# A nanobody against an Amphimedon queenslandica cupin

The starting design is a 117-residue nanobody (VHH), seated mainly on loops of the Cupin 2 conserved barrel domain-containing protein from Amphimedon queenslandica. All structures and binding outcomes here are computed predictions, not measurements.

Target: MASNLEVGEKIESFFTITRIYSSQDGESHFGTVKIKMKGKGDIGSISDIIPSTGLMFRETPSSYNYSWHTAPRRQFIVNLDASVQVTVSSGEKRILKEGEVFFVEDTTGKGHFSESVDGKVRRSVFLPVPDDYKLPTDC

Starting binder: QVQLVESGGGLVQAGDSLRLSCAASGRTFSIYYMGWFRQAPGKERERVASINGRDGYTDYADSVKGRFTISRDNAKRTLYLQMNTLKPEDTAVYYCAAPDTNYRQYWGQGTQVTVSS

The two are predicted to dock like this:
């Protein structure tokens, strides 16, 4: 969904997060979501409301090493206090750190591989989006 | 909750074919991303083949491409691995596996495949 600016409002920055998605050939990739941060130059900036179908809290064991899988649904994930390493189908790896927000939508294709990398129980928040919601993607 | 039971293993000669089956019981089969894994003695368990339950997309380890075919029958709640042109290097215990939508992994107990020269 495109957003409009109100009187006196401007895009002050982008909140940039990692995206995990599938291309039509079934390969998974890292990409980027850039969320417009709007404001009037005085008290900071905020995005438009992003619709969510709910909120889930998750605690992931410190020994987590998950086989290749697809995302079960399109969702934002907020790591609260620990990192996860994700491998996409090319073999490219990234560490998604504590405090990081990322978006997973590789619900088809080869999927990705996830593993704990710091020996801690990881607390996270999952925020699924409606299936028909369109996110800004890399330009 | 899912239980997975493999069958169809056995002793065969190099060049032979076998078909492995994995019967799934439980309430949610059709959306699972499922796979076959194998573990030879003294080696780490490795992925052999996978199939995405949403779109049917398949992927194979390089060592089995062109020889093995993964498929599934949703009505029978069964995952298959057709193994053609078997080699002694394919000797292993073969496991089927599936995650659920909450990232819990389910494994079968395994079926032994032994390929002699």
């Amino acid at each position: 969904m495109a957003s409009n600016l109100e009187v006196g409002e401007k895009i002050e920055s982008f909140f940039t997060i990692t995206r995990i998605y599938s291309s039509q050939d079934g390969e998974s990739h890292f990409g980027t979501v850039k969320i417009k941060m709007k404001g009037k130059g005085d008290i900071g900036s905020i995005s438009d409301i992003i619709p969510s179908t709910g909120l889930m809290f998750r605690e992931t064991p410190s020994s987590y090493n998950y086989s290749w899988h697809t995302a079960p649904r399109r969702q934002f994930i907020v790591n609260l206090d620990a990192s996860v390493q994700v491998t996409v189908s090319s073999g490219e790896k990234r560490i998604l750190k504590e405090g990081e927000v990322f978006f997973v939508e590789d619900t088809t294709g080869k999927g990705h591989f996830s593993e704990s990398v710091d020996g801690k129980v990881r607390r996270s928040v999952f925020l699924p989006v409606p299936d028909d919601y369109k996110l800004p993607t890399d330009c | 909750q899912v239980q997975l039971v493999e069958s169809g293993g056995g002793l065969v000669q190099a060049g032979d074919s076998l078909r492995l089956s994995c019967a799934a019981s439980g309430r949610t089969f059709s959306i699972y991303y499922m796979g076959w894994f194998r573990q030879a003695p003294g080696k780490e368990r490795e992925r052999v083949a996978s199939i995405n339950g949403r779109d049917g997309y398949t992927d194979y380890a390089d060592s089995v491409k062109g020889r093995f075919t993964i498929s599934r029958d949703n009505a029978k709640r069964t995952l298959y691995l057709q193994m053609n042109t078997l080699k002694p290097e394919d000797t292993a215990v073969y496991y089927c596996a599936a995650p659920d939508t909450n990232y819990r992994q389910y494994w079968g107990q395994g079926t032994q495949v032994t390929v002699s020269s």

Numbering is sequential along each chain, not an antibody scheme. The binder's CDR2 lies along the target loop Thr107–Lys110, and Tyr33 of CDR1 rests on target Trp68, His69, Thr70 and Lys110. CDR3 reaches target Arg58, Tyr66, Pro72 and Phe126. Each variant is compared with its parent, the best design so far.

## Leucine in place of Gly53

With leucine in place of Gly53, predicted binding improves. Neither residue holds a steady target contact from this CDR2 position, so contacts do not explain the gain. This variant becomes the parent.

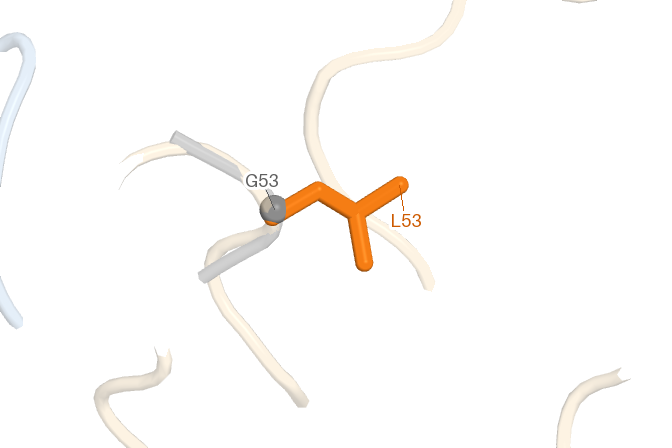
Leucine in place of Gly53, with old in gray, new in orange and target residues in blue, though none is near enough to appear here. Dashes in these pictures mark polar contacts in a single prediction; the text counts only contacts that most of the models share.

## His33, Tyr52 and Gln101

Introduced together, histidine in place of Tyr33, tyrosine in place of Asn52 and glutamine in place of Thr101 produce a large predicted loss. The variant cannot be placed reliably. The original residues, one per CDR, all hydrogen-bond to target backbone.

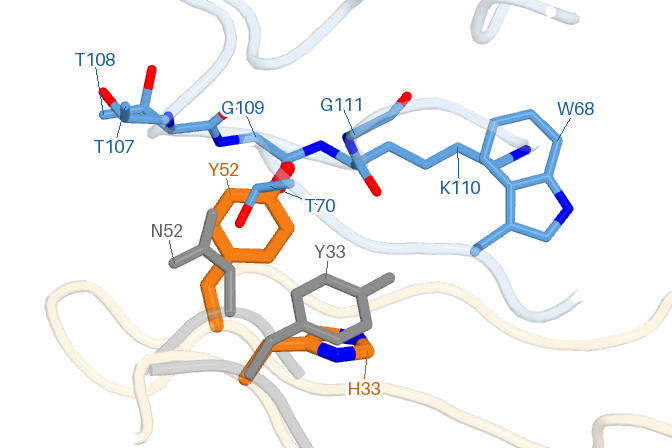
His33 and Tyr52, overlaid on the parent's pose, near target Trp68, Thr70 and Lys110.

## Histidine in place of Tyr33

The computed outcome of histidine in place of Tyr33 is essentially no change. Tyrosine lies against target Trp68–Thr70 and hydrogen-bonds to the Lys110 backbone, whereas the smaller ring only grazes Trp68–Thr70. Binder Tyr32 loses a bond to target Thr70, while binder Arg54 gains one to target Thr107, perhaps compensating. The parent stays.

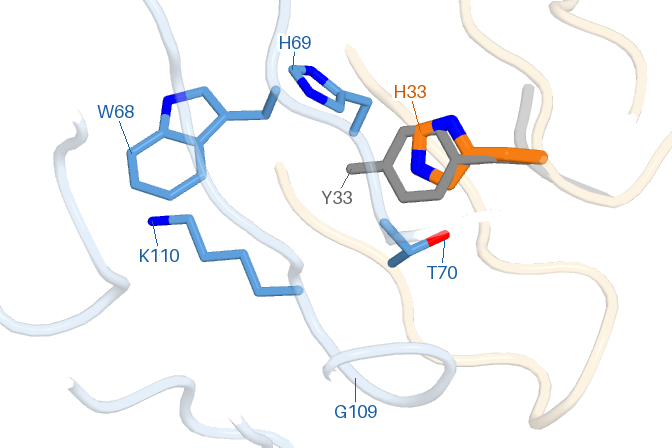
Histidine in place of Tyr33, beside target Trp68, His69 and Thr70.

## Asp52, Asn57 and Phe103

Per the model, aspartate in place of Asn52, asparagine in place of Tyr57 and phenylalanine in place of Tyr103 probably lower affinity greatly. No dependable pose emerges. Phenylalanine lacks the hydroxyl for bonding to target Gln75, but the two CDR2 mutations could matter as much.

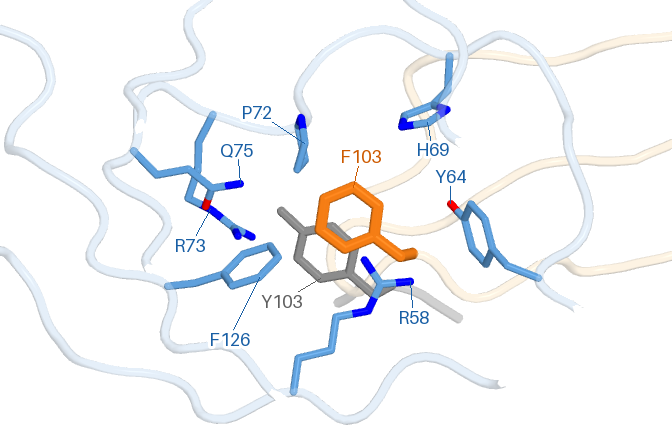
Phe103, overlaid on the parent's pose, near target Arg58, Gln75 and Phe126.

## Leucine in place of Pro99

Introducing leucine in place of Pro99 decreases predicted affinity. In the parent, this CDR3 proline has no stable contact, while leucine reaches target Tyr66 and His69. However, binder Asn52 and Asp55 lose their bonds to the target Gly109 backbone, which may outweigh the added packing.

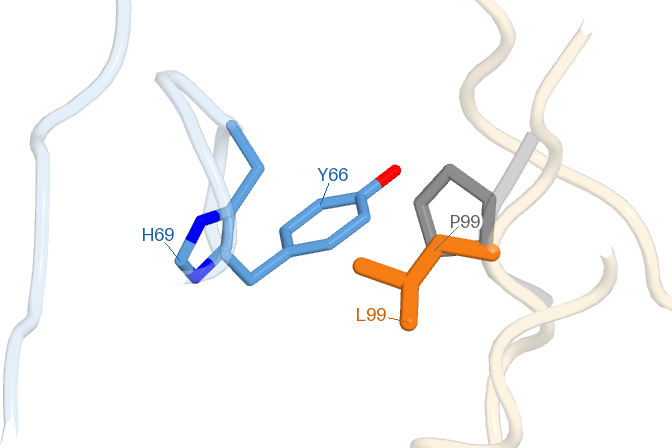
Leucine in place of Pro99, beside target Tyr66 and His69.

## Glutamate in place of Asp55

With glutamate in place of Asp55, modelled binding weakens sharply. Both acids touch target Thr108 and bond to the Gly109 backbone, but binder Asn52 and Arg54 lose bonds to target backbone. The extra methylene may push the rest of CDR2 out of register.

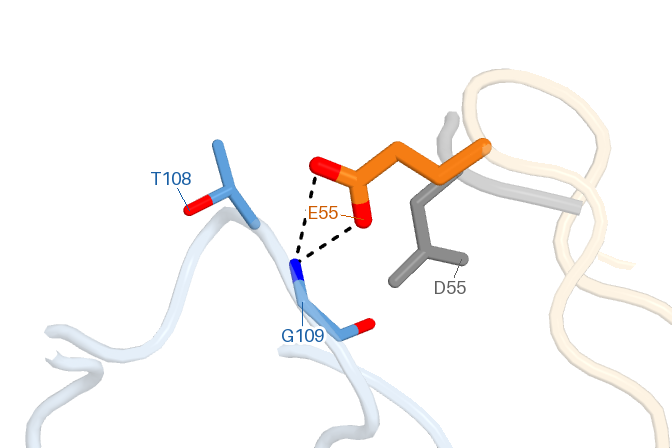
Glutamate in place of Asp55 near target Thr108 and Gly109, with the parent overlaid on the new pose.

## His33, Asp54 and Gly57

In the parent, histidine in place of Tyr33, aspartate in place of Arg54 and glycine in place of Tyr57 produce a large predicted loss. One ring shrinks, a charge reverses and another ring disappears. Without a trustworthy pose, the cause is unresolved.

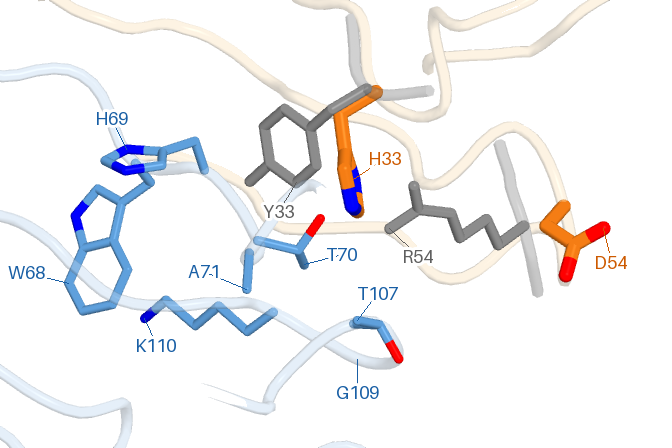
Asp54 and His33, overlaid on the parent's pose, near target Thr70, Ala71 and Thr107.

## Tyrosine in place of Asn52

The expected outcome of tyrosine in place of Asn52 is weaker engagement. Asparagine bonds to the backbone of target Thr107 and Gly109, while tyrosine instead leans on Gly109 and Lys110. The pose shifts and binder Tyr33 leaves target His69 and Thr70, suggesting the new ring is too bulky.

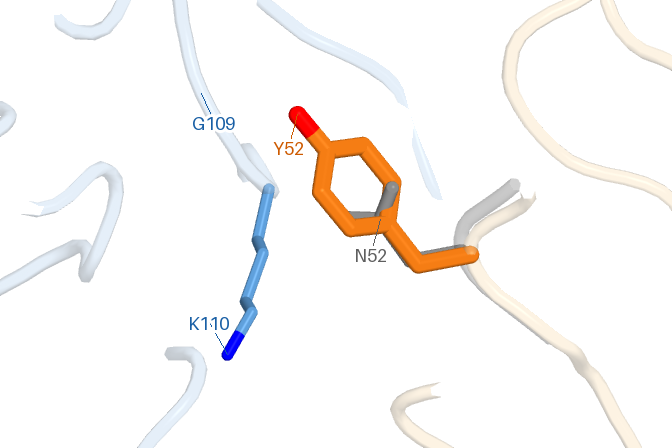
Tyrosine in place of Asn52 near target Gly109 and Lys110, with the parent overlaid on the new pose.

## Leu59, Ala101 and Phe103

Per the model, leucine in place of Asp59, alanine in place of Thr101 and phenylalanine in place of Tyr103 probably cut affinity steeply. Placement is uncertain. Leucine cannot keep aspartate's salt bridge to target Lys110, though no mutation can be blamed individually.

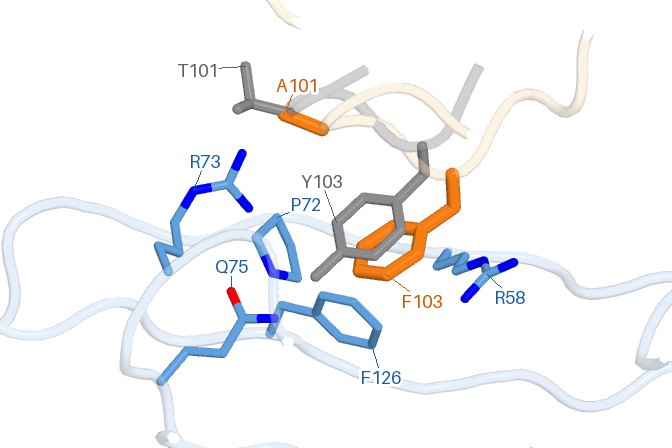
Phe103 and Ala101 near target Arg58, Pro72, Arg73 and Gln75.

## Asparagine in place of Asp55

Introducing asparagine in place of Asp55 greatly decreases predicted affinity. The amide bonds to target Thr108 instead of the Gly109 backbone, and binder Asp59 loses its salt bridge. Taken with the glutamate result, this suggests that both charge and length matter here.

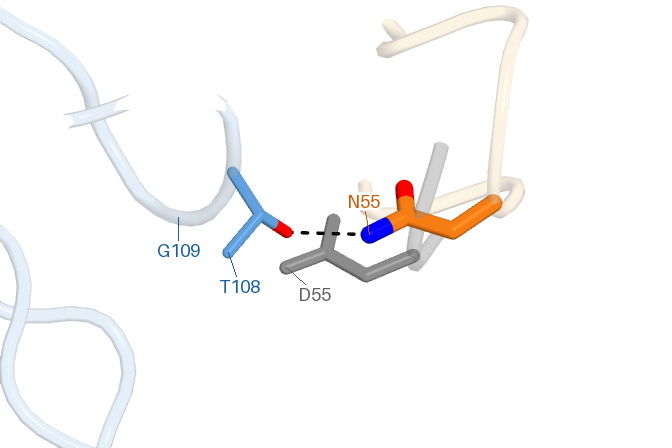
Asparagine in place of Asp55, beside target Thr108 and Gly109.

## Serine in place of Tyr57

With serine in place of Tyr57, computed binding weakens. The CDR2 ring covers target Gly26, Gly109 and Lys110, whereas serine reaches only Gly109. Glycines leave backbone exposed, which probably suits a broad, flat side chain.

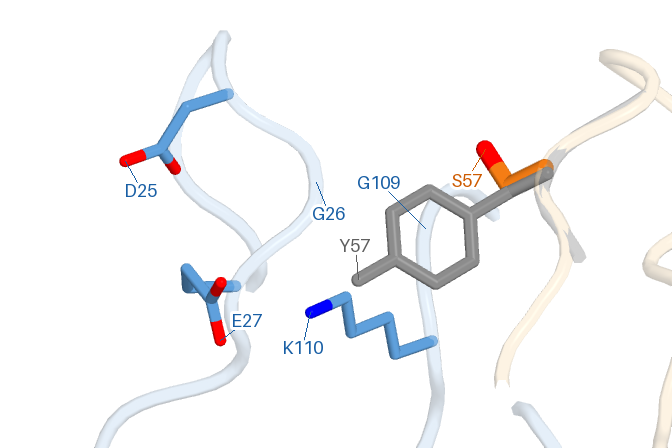
Serine in place of Tyr57, near target Gly26, Gly109 and Lys110.

## Glutamine in place of Tyr103

Introduced into the parent, glutamine in place of Tyr103 produces a large loss in predicted binding. It still meets target Arg58 and Phe126 but gives up the packing against Pro72 and the bond to Gln75. Contacts elsewhere rearrange too, so the rigid ring may help seat the whole binder.

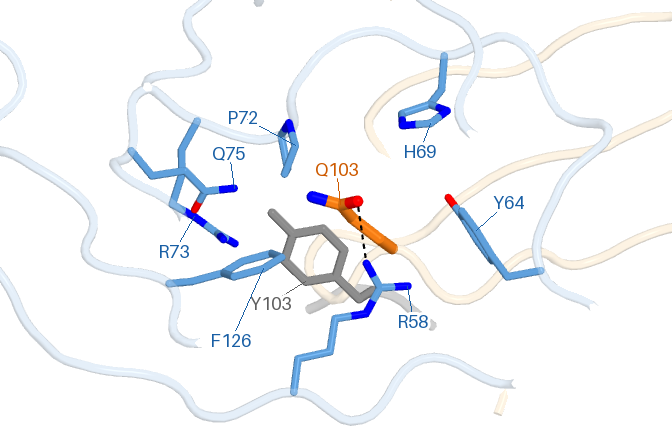
Glutamine in place of Tyr103, among target Arg58, Pro72, Gln75 and Phe126.

## Gln33, Phe52 and Phe54

The modelled outcome of glutamine in place of Tyr33, phenylalanine in place of Asn52 and phenylalanine in place of Arg54 is a large loss. No reliable pose results. Phenylalanine side chains cannot hydrogen-bond to target backbone, which may contribute.

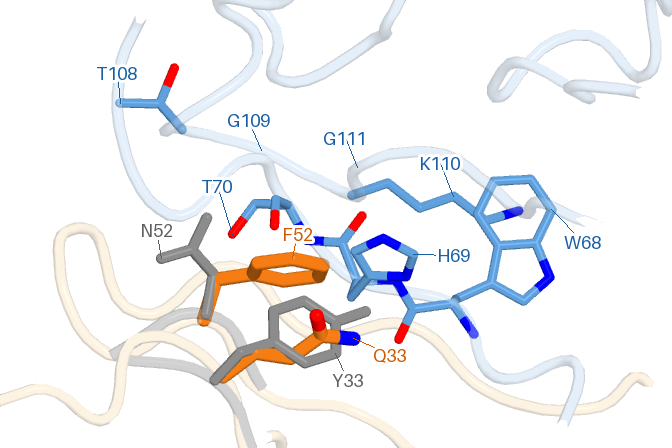
Gln33 and Phe52, overlaid on the parent's pose, near target Trp68, Thr70 and Lys110.

## His33, Leu99 and Ala105

Per the model, histidine in place of Tyr33, leucine in place of Pro99 and alanine in place of Gln105 probably boost affinity. His33 and Leu99 both settle against target Tyr66 and His69, and His33 trades tyrosine's bond to target Lys110 for one to Tyr66. Ala105 just brushes Tyr66, where the parent's glutamine has no lasting contact.

Alone, His33 is neutral and Leu99 unfavorable, so the smaller ring may accommodate the leucine. Ala105 is untested alone and could also contribute. All three carry forward.

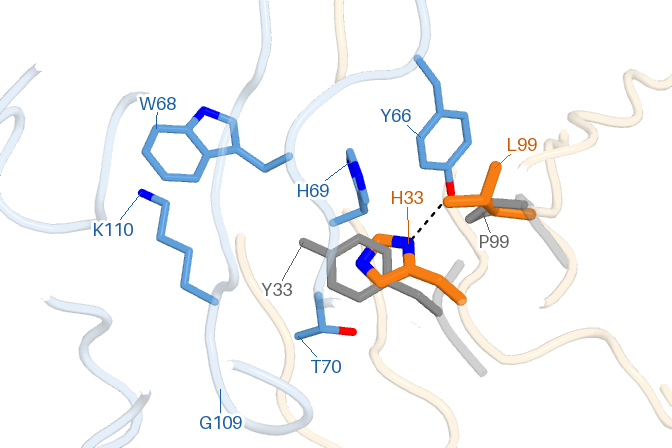
His33 and Leu99 beside target Tyr66 and His69.

## Proline in place of Arg54

Introducing proline in place of Arg54 increases predicted affinity. Arginine touches target Pro72 and bonds to its backbone, while proline makes no persistent contact. Binder Asn52 gains packing and a hydrogen bond with target Thr70, perhaps because proline stiffens CDR2 favorably. The mutation is kept.

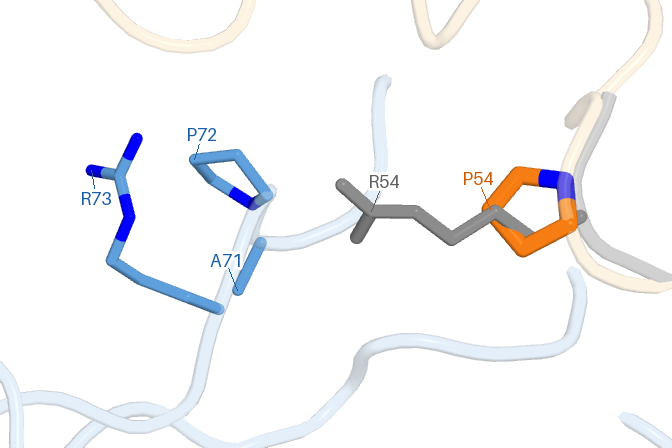
Proline in place of Arg54, near target Ala71, Pro72 and Arg73.

## Leu53, His33, Leu99, Ala105 and Pro54 together

The best design carries these five mutations. It has a confidently modelled interface and is predicted to bind far better than the start.

Final binder: QVQLVESGGGLVQAGDSLRLSCAASGRTFSIYHMGWFRQAPGKERERVASINLPDGYTDYADSVKGRFTISRDNAKRTLYLQMNTLKPEDTAVYYCAALDTNYRAYWGQGTQVTVSS

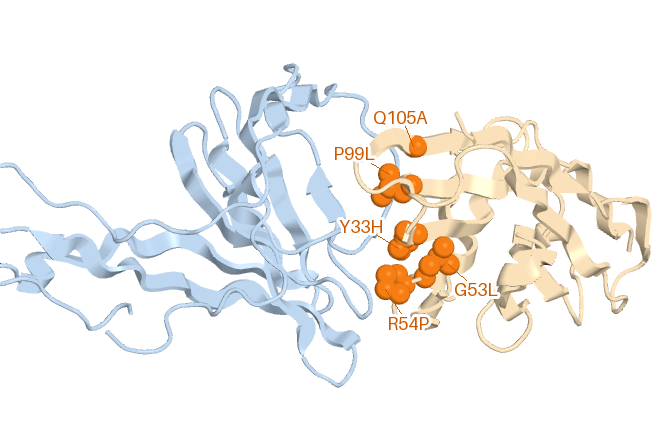
The final complex, with the target pale blue, the binder pale orange and mutated side chains as orange spheres.

## What the target wants

Along target Thr107–Lys110, the predictions favor a small polar Asn52, a short acidic Asp55 and a broad aromatic Tyr57 on the binder, with Asp59 retained opposite the lysine. They favor binder Tyr103 against target Arg58, Pro72, Gln75 and Phe126, while binder Tyr32 and Thr101 hydrogen-bond to target Thr70 and Arg73 respectively.

Target Tyr66 and His69 suit binder His33 and Leu99 when these arrive together with Ala105. Leucine at binder position 53 and proline at 54 help without steady contact, possibly through loop shape. The predictions discourage a bulky ring at 52, lengthening or neutralizing Asp55, and trading the rings at 57 or 103 for smaller polar side chains.